# Antibody substitutions against a DUF4911 domain-containing protein

The target is a DUF4911 domain-containing protein from Humidesulfovibrio: MRSVRMYVRLPRAQVALFRFLLEACEGLALFTSLGSDADGREVLCLRCAPGAEAELRAFLSRARGECGAEMLGCGERCAAPARR

The starting antibody Fv, with VH and VL each numbered sequentially: VH: EVQLQESGPSLVKPSQTLSLTCSVTGDSVTSGWYSWIRKFPGNKLEYMGYIFPSGDTFYHPSLKSRISITRDTSKNQHYLQLSSVTTEDTATYYCANSGGRYWGEGTLVTVSA VL: DIVLTQSPATLSVTPGDSVSLSCRASQSVGRDLHWYQQKSHESPRLLIKYANKLLSGIPSRFSGSGSGTDFTLSINSVETEDFGMYFCQQDRGLPYTFGGGTKLEIK

Computed backbone of the complex, before any changes:
């Protein structure tokens, strides 16, 4: 079963806070840094189980306010069919 | 200074694979994002895909079944492959860095029988 | 995909005229909207990042404004080297997209 991939961008200085907040959600997703752009914005690839996609999206909505995290888009499995 | 240069054939037959090389000087292919962009007749620009410092890629959804972007760190080069081309793939192809400050000169690829 | 709509498609002016080029996004891009110039037989040249931040080396007659969905590139007193294509580009959402362009041409 392939994981769901989401691409999230935030200021590099906020990555540590983002990681802290994500780790508090006990295994919701793995994240990998894909690197910074020329303007110091870090892109992360988040991976979760398909059943966790709705919870991950809820987390990202809160992280937008707290860390400036913006979802740039999804990989192949980032359709929004099931929210559960 | 960072410089990018595209190279490859200028004429490709329908159903074949278009293959282009982006040679990078003044920067490492692993230290930043690179992208392939094409400009169609009629002045329409399209991001085709991206390769990140990690080596991960993101492709335009309309191309994802036909596109591959790879790199060779020892040669400091990125590569574009686009399979099953048609005349609608005729365009000028560019490589560019993230941020958009550095672009190659572009190379016109014509798909014609 | 986030669609960027540029208007007008063509703008015919005399050198010395001041002009404004419009870019409208299909959804908010915040200030993640950038402007490029492309002259015949050249690669795109970045003019403005983040709606209004002029890059070093770009003449001060260029300026940008807007946020969200409506953006404007302004050229005060067009010079002969300014004729060519102008594109807006967003990097708020993947895939990144360009507008259809505005051709600035001599009247």
């Amino acid at each position: 079963m392939r994981s769901v991939r989401m691409y999230v961008r935030l200021p590099r200085a906020q990555v540590a806070l983002f990681r802290f907040l994500l780790e508090a959600c006990e295994g919701l997703a793995l994240f990998t840094s894909l690197g910074s752009d020329a303007d110091g914005r870090e892109v992360l690839c988040l991976r979760c189980a398909p059943g966790a996609e709705a919870e991950l999206r809820a987390f990202l909505s809160r992280a937008r306010g707290e860390c400036g995290a913006e979802m740039l888009g999804c990989g192949e499995r980032c359709a929004a069919p099931a929210r559960r | 200074e960072v410089q990018l240069q595209e190279s490859g054939p200028s004429l490709v037959k329908p159903s074949q694979t278009l293959s282009l090389t982006c040679s990078v000087t003044g920067d490492s292919v692993t230290s930043g994002w690179y992208s392939w962009i094409r400009k169609f007749p009629g002045n329409k620009l399209e991001y085709m895909g991206y390769i990140f410092p990690s080596g991960d890629t993101f492709y335009h959804p309309s191309l994802k079944s036909r596109i591959s972007i790879t790199r060779d760190t020892s040669k400091n080069q990125h590569y574009l492959q686009l399979s099953s081309v048609t005349t609608e793939d005729t365009a000028t192809y560019y490589c560019a860095n993230s941020g958009g400050r550095y672009w190659g000169e572009g190379t016109l690829v014509t798909v014609s029988a | 995909d986030i669609v960027l709509t540029q208007s007008p498609a063509t703008l015919s002016v005399t050198p010395g005229d001041s002009v404004s080029l419009s870019c409208r996004a299909s959804q908010s891009v915040g200030r993640d909207l950038h402007w490029y110039q492309q002259k015949s037989h050249e690669s795109p040249r970045l003019l403005i990042k983040y709606a209004n931040k002029l890059l070093s080396g770009i003449p001060s007659r260029f300026s940008g404004s807007g946020s969200g969905t409506d953006f404007t590139l302004s050229i005060n007193s067009v010079e002969t080297e300014d004729f060519g294509m102008y594109f807006c580009q967003q990097d708020r959402g993947l895939p990144y997209t360009f507008g259809g362009g505005t051709k600035l041409e001599i009247k």

The structures and binding effects described here are plausible, but all are computed rather than measured.

## VH Ser54 to Asp, VL Arg92 to His

What happens when VH Ser54, against target Leu34, changes along with VL Arg92, which pairs with target Glu70 near Arg64?

Computed binding goes down sharply. In a shifted pose, VH Asp54 hydrogen-bonds to target Tyr7, but VL His92 only grazes Met71. Lost salt bridges to target Glu70 and Arg41 may contribute.

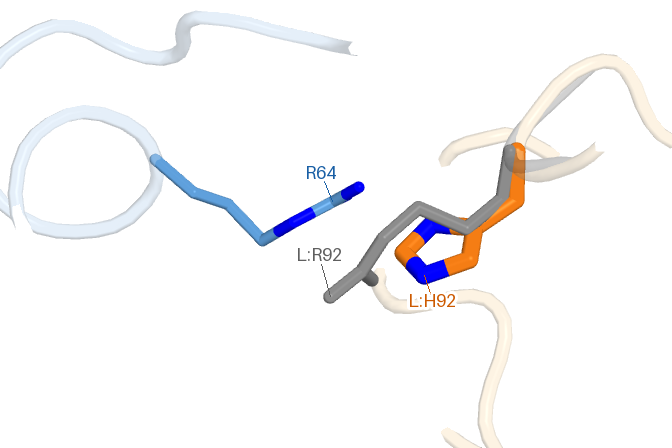
VL Arg92 to His near target Arg64, old binder overlaid on the new pose, with the old side chain gray, the new orange and the target blue. Dashes in these pictures mark polar contacts in a single prediction; the description keeps to bonds found in a majority of the models.

## VH Phe52 to His, Pro53 to Val; VL Asp91 to Phe, Tyr96 to Leu

VH Phe52 and Pro53 cover target Leu34 and Gly35, VL Asp91 pairs with Arg9 and Arg41, and VL Tyr96 brushes Arg9 and Leu72. What does replacing them do?

The design is far less likely to bind, by the model, and has no reliable pose. Removing an acid beside the target arginines is one plausible cause.

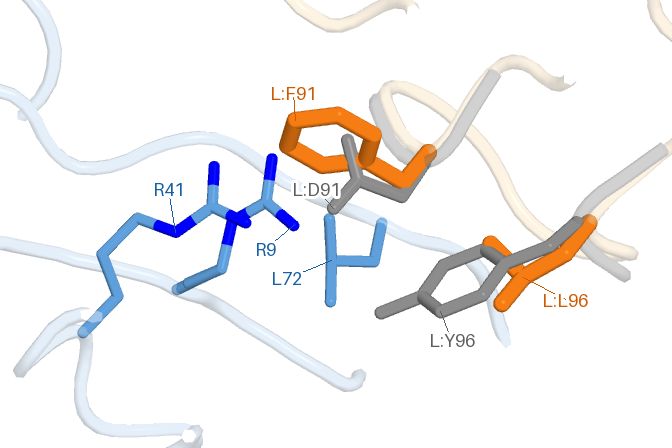
VL Asp91 to Phe and Tyr96 to Leu, overlaid on the earlier pose, with target Arg9, Arg41 and Leu72.

## VH Ser98 to Tyr, VL Leu94 to Ile

How about changing VH Ser98, which skims target Asp37 and Ala38, and VL Leu94, which contacts Tyr7 and bonds backbone to backbone with Leu72?

Computed binding falls steeply. The pose shifts, VH Tyr98 reaches target Arg9 and Leu72, and VL Ile94 touches Met71 and Leu72 without the backbone bond. That loss, with reduced VH packing at target Leu34 and Gly35, probably matters.

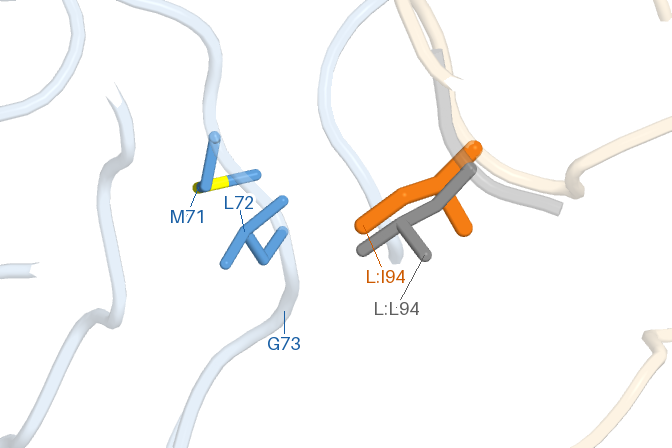
VL Leu94 to Ile, old binder overlaid on the new pose, with target Met71, Leu72 and Gly73.

## VH Phe52 to Tyr, Ser98 to Phe; VL Asp91 to Glu, Arg92 to Gln

VH Phe52 meets target Leu34, VH Ser98 skims Asp37, and VL Asp91 and Arg92 supply salt bridges to Arg9, Arg41 and Glu70. How do their replacements fare?

By the model, binding is much less likely. No dependable pose emerges, so contacts cannot explain why, but keeping an acid at VL 91 is not enough here.

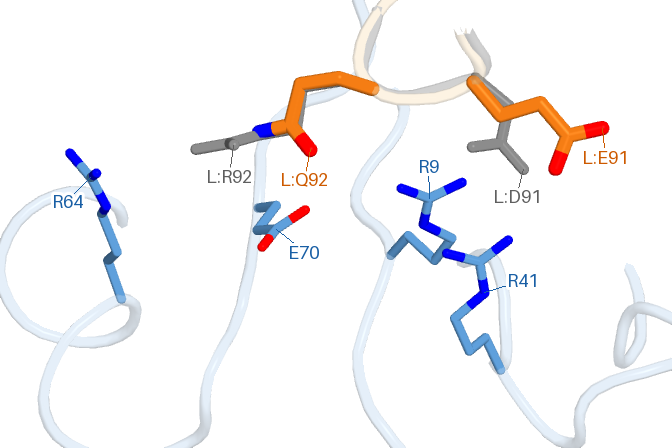
VL Arg92 to Gln and Asp91 to Glu, overlaid on the earlier pose, with target Arg9, Arg41, Arg64 and Glu70.

## VH Pro53 to Gln, VL Tyr96 to Phe

What comes of changing VH Pro53, resting on target Gly35, and VL Tyr96, at the fringe of Arg9 and Leu72?

Computed binding goes up, and both substitutions are kept. VH Gln53 still covers target Gly35 and adds a backbone hydrogen bond with Leu34, perhaps because the loop is freer without proline. VL Phe96 only brushes Arg9, though its contribution cannot be separated.

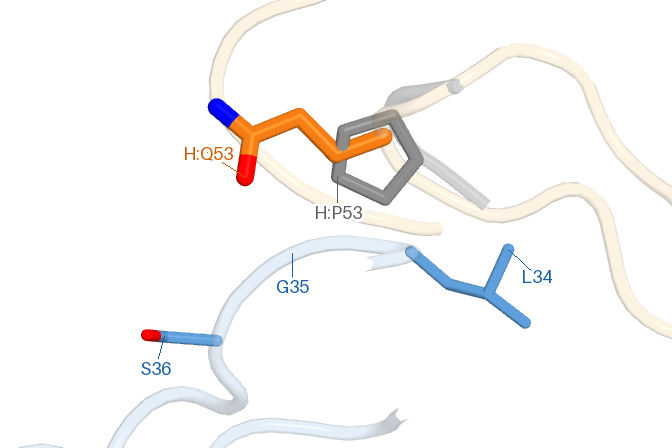
VH Pro53 to Gln with target Leu34, Gly35 and Ser36.

## VH Phe52 to Ile; VL Tyr50 to His, Gly93 to Ile, Leu94 to Tyr

VH Phe52 touches target Leu34, VL Tyr50 hydrogen-bonds to Asp39 and Arg41, and VL Leu94 holds Leu72, which VL Gly93 grazes. What if all four change?

Against the best design so far, computed binding goes down. The pose shifts, with VL His50 against target Asp39 and VL Tyr94 against Leu72 and Gly73. Lost hydrogen bonds at both positions, and at target Leu34, may be responsible.

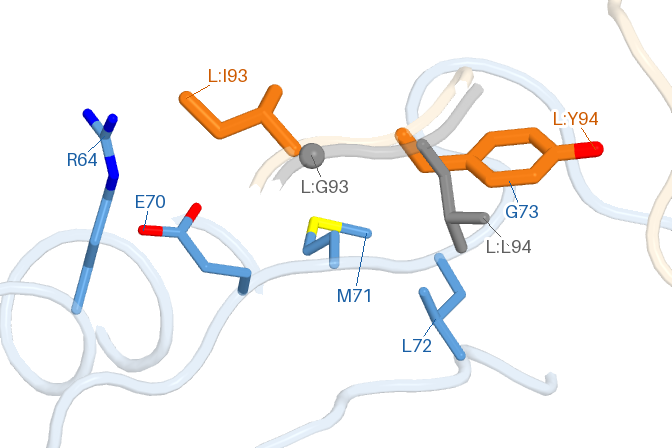
VL Leu94 to Tyr and Gly93 to Ile, old binder overlaid on the new pose, with target Arg64 and Glu70 through Gly73.

## VH Ser54 to Gly, VL Tyr50 to Asp

What do smaller residues do in place of VH Ser54, bonded to target Leu34, and VL Tyr50, bonded to Asp39 and Arg41?

They send computed binding far down. VH Gly54 scarcely meets target Leu34, and VL Asp50 makes no lasting contact. Aspartate probably lacks tyrosine's reach and may be repelled by target Asp39.

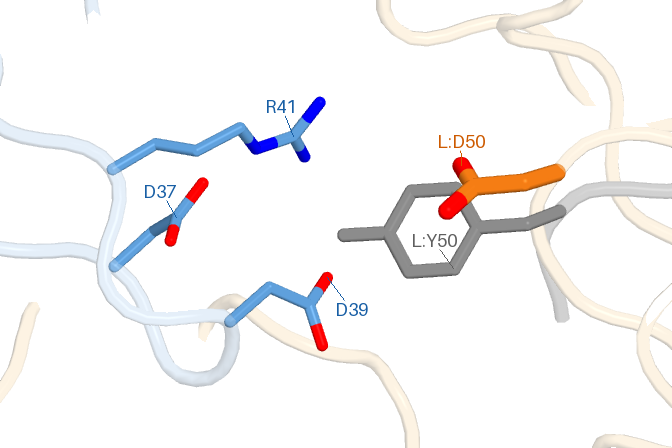
VL Tyr50 to Asp with target Asp37, Asp39 and Arg41.

## VH Ser54 to Arg, Phe58 to Leu, Gly99 to Leu; VL Arg92 to Asn

VH Ser54 bonds to target Leu34, VH Phe58 contacts Tyr7, VH Gly99 skims Ala38, and VL Arg92 pairs with Glu70. Where does this combination lead?

Computed binding holds about level, and nothing is kept. VH Leu58 stays on target Tyr7, while VH Leu99 adds packing against Asp37 and Ala38. That may offset the bonds lost with VH Arg54 and VL Asn92.

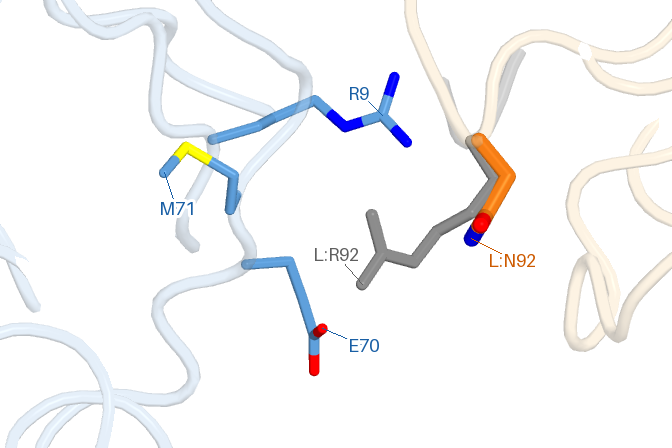
VL Arg92 to Asn with target Arg9, Glu70 and Met71.

## VH Asp56 to Asn; VL Asp32 to Asn, Tyr50 to Val, Phe96 to Glu

VH Asp56 touches target Leu34, VL Asp32 pairs with Arg9 and Arg41, VL Tyr50 holds Asp39 and Arg41, and VL Phe96 brushes Arg9. What does rearranging this chemistry do?

It leaves the design far less likely to bind, by the model. No trustworthy pose forms, possibly because the target's charged cluster loses partners.

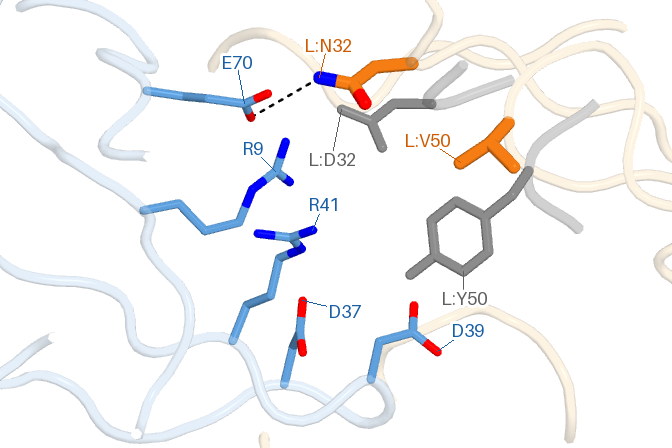
VL Asp32 to Asn and Tyr50 to Val with target Arg9, Asp39 and Arg41.

## VH Phe52 to Tyr, Phe58 to Pro

What follows from replacing VH Phe52, on target Leu34, and VH Phe58, on target Tyr7?

Computed binding goes down. Both contacts persist and VH Tyr52 also reaches target Val43, so the contacts do not explain the drop. Proline might strain its strand, or the new hydroxyl may fit poorly.

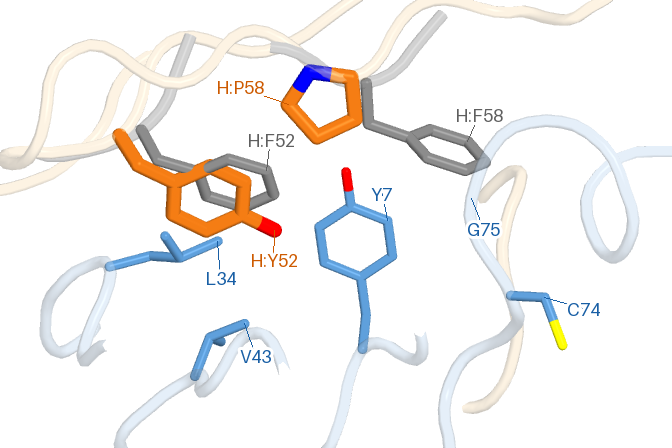
VH Phe52 to Tyr and Phe58 to Pro with target Tyr7, Leu34 and Val43.

## VH Trp33 to Asn, Phe52 to Tyr, Phe58 to Tyr; VL Asp32 to Lys

These VH rings cover target Asp37, Val43, Leu34 and Tyr7, while VL Asp32 pairs with Arg9 and Arg41. How do added polarity and a reversed charge play out?

Computed binding drops a long way, with no credible pose. Repulsion between VL Lys32 and the target arginines is a likely contributor.

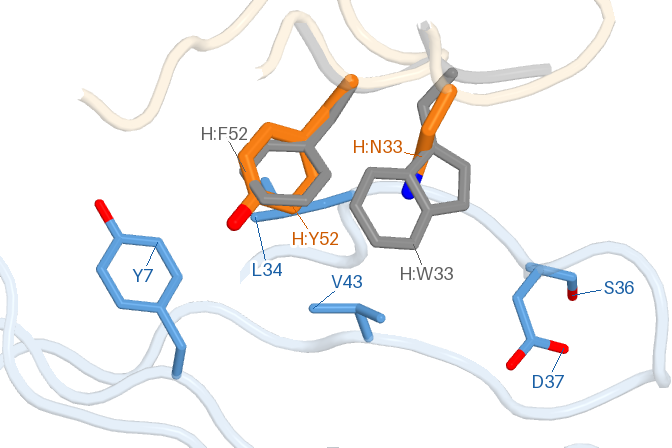
VH Phe52 to Tyr and Trp33 to Asn, overlaid on the earlier pose, with target Tyr7, Leu34, Asp37 and Val43.

## VH Trp33 to Tyr, Phe58 to Val

What if VH Trp33, against target Asp37 and Val43, and VH Phe58, against Tyr7, both shrink?

The design is more likely to bind, by the model, and both substitutions carry forward. VH Tyr33 keeps target Asp37 and VH Val58 keeps Tyr7. VH Phe52 now reaches Val43 and VH Ser98 meets Asp37, suggesting that smaller side chains let their neighbors settle closer.

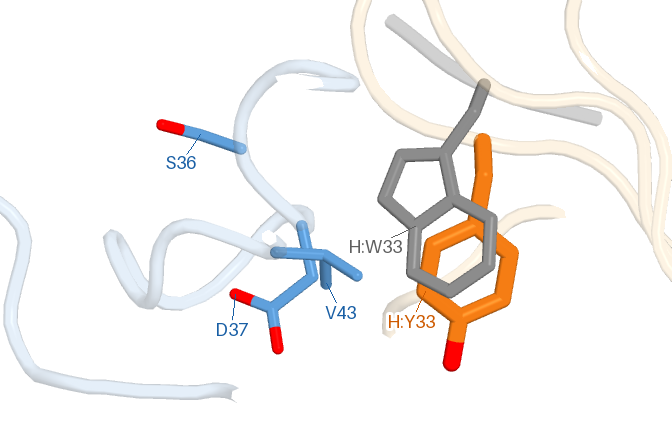
VH Trp33 to Tyr with target Ser36, Asp37 and Val43.

## VH Gly32 to His, Gln53 to Pro, Asp56 to Tyr, Val58 to Met

VH Gly32 grazes target Ser36, VH Gln53 bonds to Leu34 and Ser36, VH Asp56 touches Leu34, and VH Val58 touches Tyr7. What does reshaping this surface bring?

Computed binding goes up, and all four are kept. VH His32 lies against target Asp37 and Ala38, VH Tyr56 spans Tyr7 and Leu34 and hydrogen-bonds to Tyr7, and VH Met58 stays on Tyr7. VH Tyr33 gains a backbone bond with target Ser36. Together these probably outweigh the bonds lost by restoring proline.

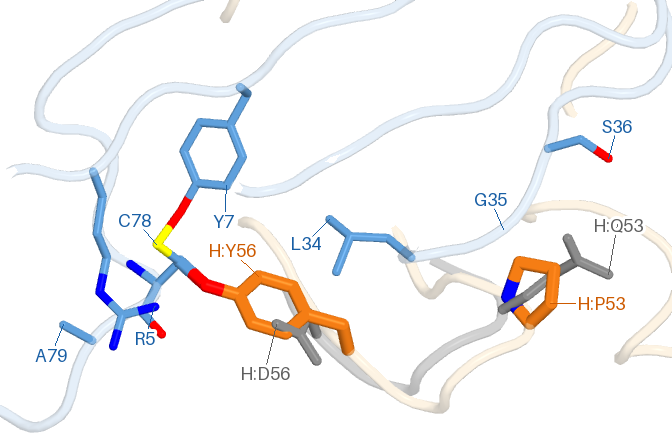
VH Asp56 to Tyr and Gln53 to Pro with target Tyr7, Leu34, Gly35 and Ser36.

## VH Ser31 to Asn, Arg101 to Tyr

VH Ser31 skims target Ser36, and VH Arg101 has no stable contact. What does substituting them do?

By the model, the design is about as likely to bind, and neither substitution is kept. VH Asn31 stays peripheral, while VH Tyr101 contacts target Ala38 and hydrogen-bonds to Asp39. These gains may merely repay the cost of displacing water.

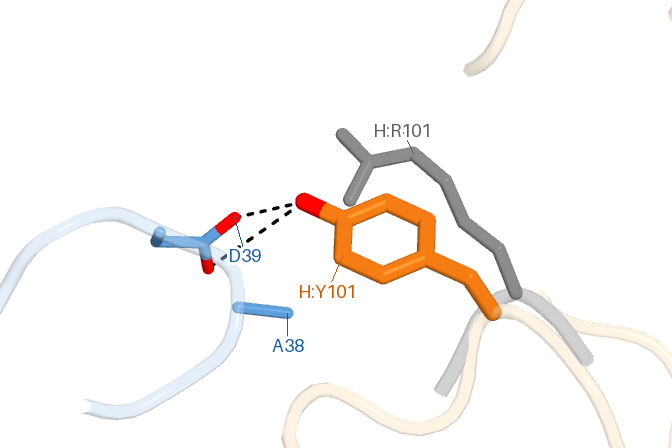
VH Arg101 to Tyr with target Ala38 and Asp39.

## VH Ser54 to Gly, Tyr56 to Trp, Arg101 to His; VL Phe96 to Asn

VH Ser54 bonds to target Leu34 and VH Tyr56 to Tyr7, while VH Arg101 and VL Phe96 hardly engage. How does this set compare?

Computed binding goes down steeply. The pose shifts, VH Trp56 lies on target Thr32, Leu34 and Pro81, and VH Gly54 makes only faint contact. Losing the bonds to Tyr7 and Leu34 probably outweighs the one VH His101 gains to target Asp39.

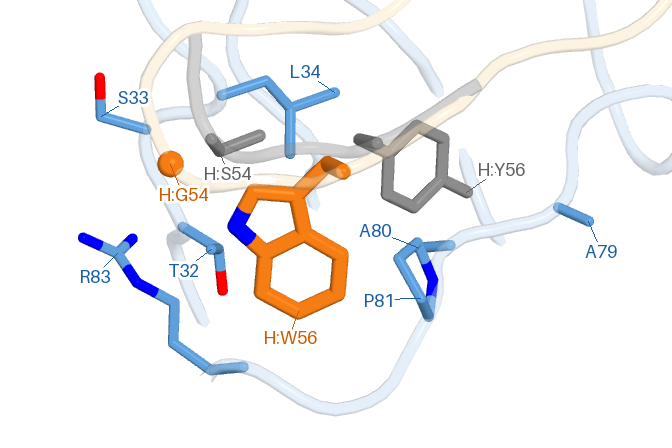
VH Tyr56 to Trp and Ser54 to Gly with target Thr32, Leu34, Pro81 and Arg83.

## VH Tyr33 to Phe, VL Leu94 to Arg

What about VH Tyr33, on target Ser36 and Asp37, changing together with VL Leu94, on Tyr7 and Leu72?

Binding becomes far less likely, by the model. The antibody docks differently, with VH Phe33 on target Tyr7 and Gly75 and VL Arg94 paired with Asp37. Arginine probably suits leucine's hydrophobic site poorly.

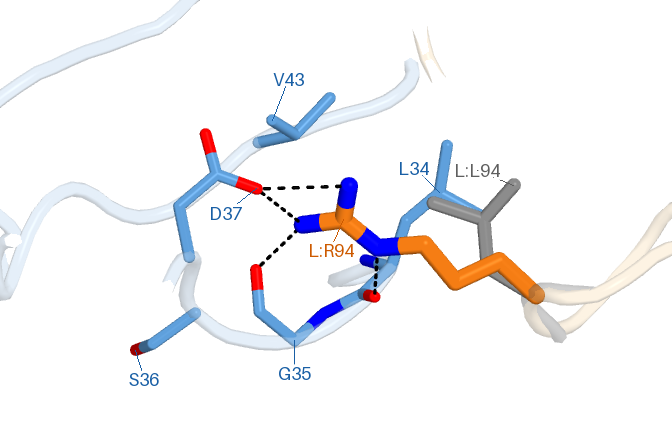
VL Leu94 to Arg, old binder overlaid on the new pose, with target Leu34 through Asp37 and Val43.

## VL Asp91 to Tyr, Leu94 to Ile

VL Asp91 pairs with target Arg9 and Arg41 but sits near like-charged Asp37, and VL Leu94 holds Tyr7 and Leu72. What does exchanging them do?

Computed binding falls sharply. VL Tyr91 rests on target Arg9 without salt bridges, VL Ile94 keeps its packing without the backbone bond, and VL Tyr50 loses its bonds to Asp39 and Arg41. Packing apparently cannot replace this polar network.

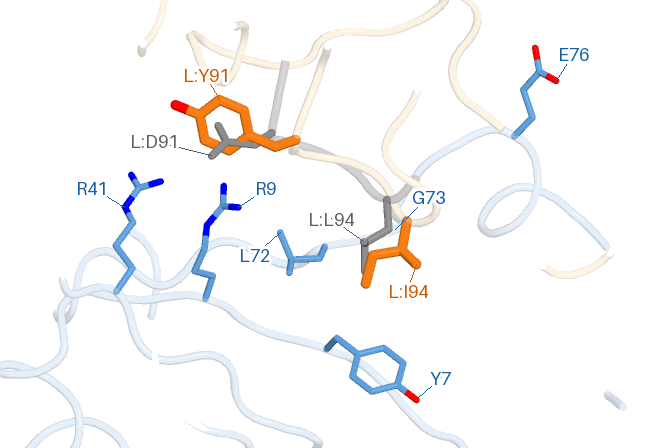
VL Leu94 to Ile and Asp91 to Tyr with target Tyr7, Arg9, Arg41 and Leu72.

## What does this target want from a binder?

The best design overall carries VH Gly32 to His, Trp33 to Tyr, Asp56 to Tyr and Phe58 to Met, plus VL Tyr96 to Phe. By the model, it is far more likely to bind than the start.

Its sequence: VH: EVQLQESGPSLVKPSQTLSLTCSVTGDSVTSHYYSWIRKFPGNKLEYMGYIFPSGYTMYHPSLKSRISITRDTSKNQHYLQLSSVTTEDTATYYCANSGGRYWGEGTLVTVSA VL: DIVLTQSPATLSVTPGDSVSLSCRASQSVGRDLHWYQQKSHESPRLLIKYANKLLSGIPSRFSGSGSGTDFTLSINSVETEDFGMYFCQQDRGLPFTFGGGTKLEIK

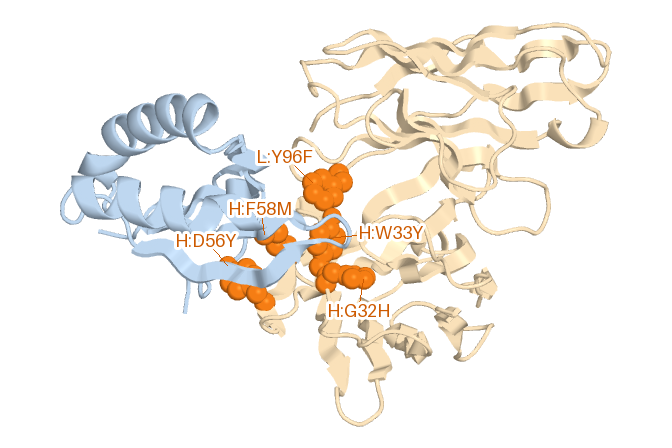
The final complex, with the target pale blue, the binder pale orange and side chains that differ from the start as orange spheres.

The predictions favor aspartates at VL 32 and 91 facing target Arg9 and Arg41, with VL Lys49 and Tyr50 engaging Asp39. They also favor leucine at VL 94 against target Tyr7 and Leu72, as every design replacing it loses the backbone bond there.

On VH, they favor rings at 32 and 33 over target Asp37, Phe52 on Leu34 and Val43, Ser54 bonded to Leu34's backbone, and Tyr56 bonded to Tyr7. VH 53 accepts proline or glutamine, and VH 58 accepts valine, leucine or methionine.

Because substitutions come in groups, individual roles remain inferences. Still, the predictions argue against removing or reversing the VL acids, replacing VL Tyr50, VL Leu94 or VH Phe52, and putting glycine at VH 54. They favor added VH contact that preserves the pose and the VL polar network.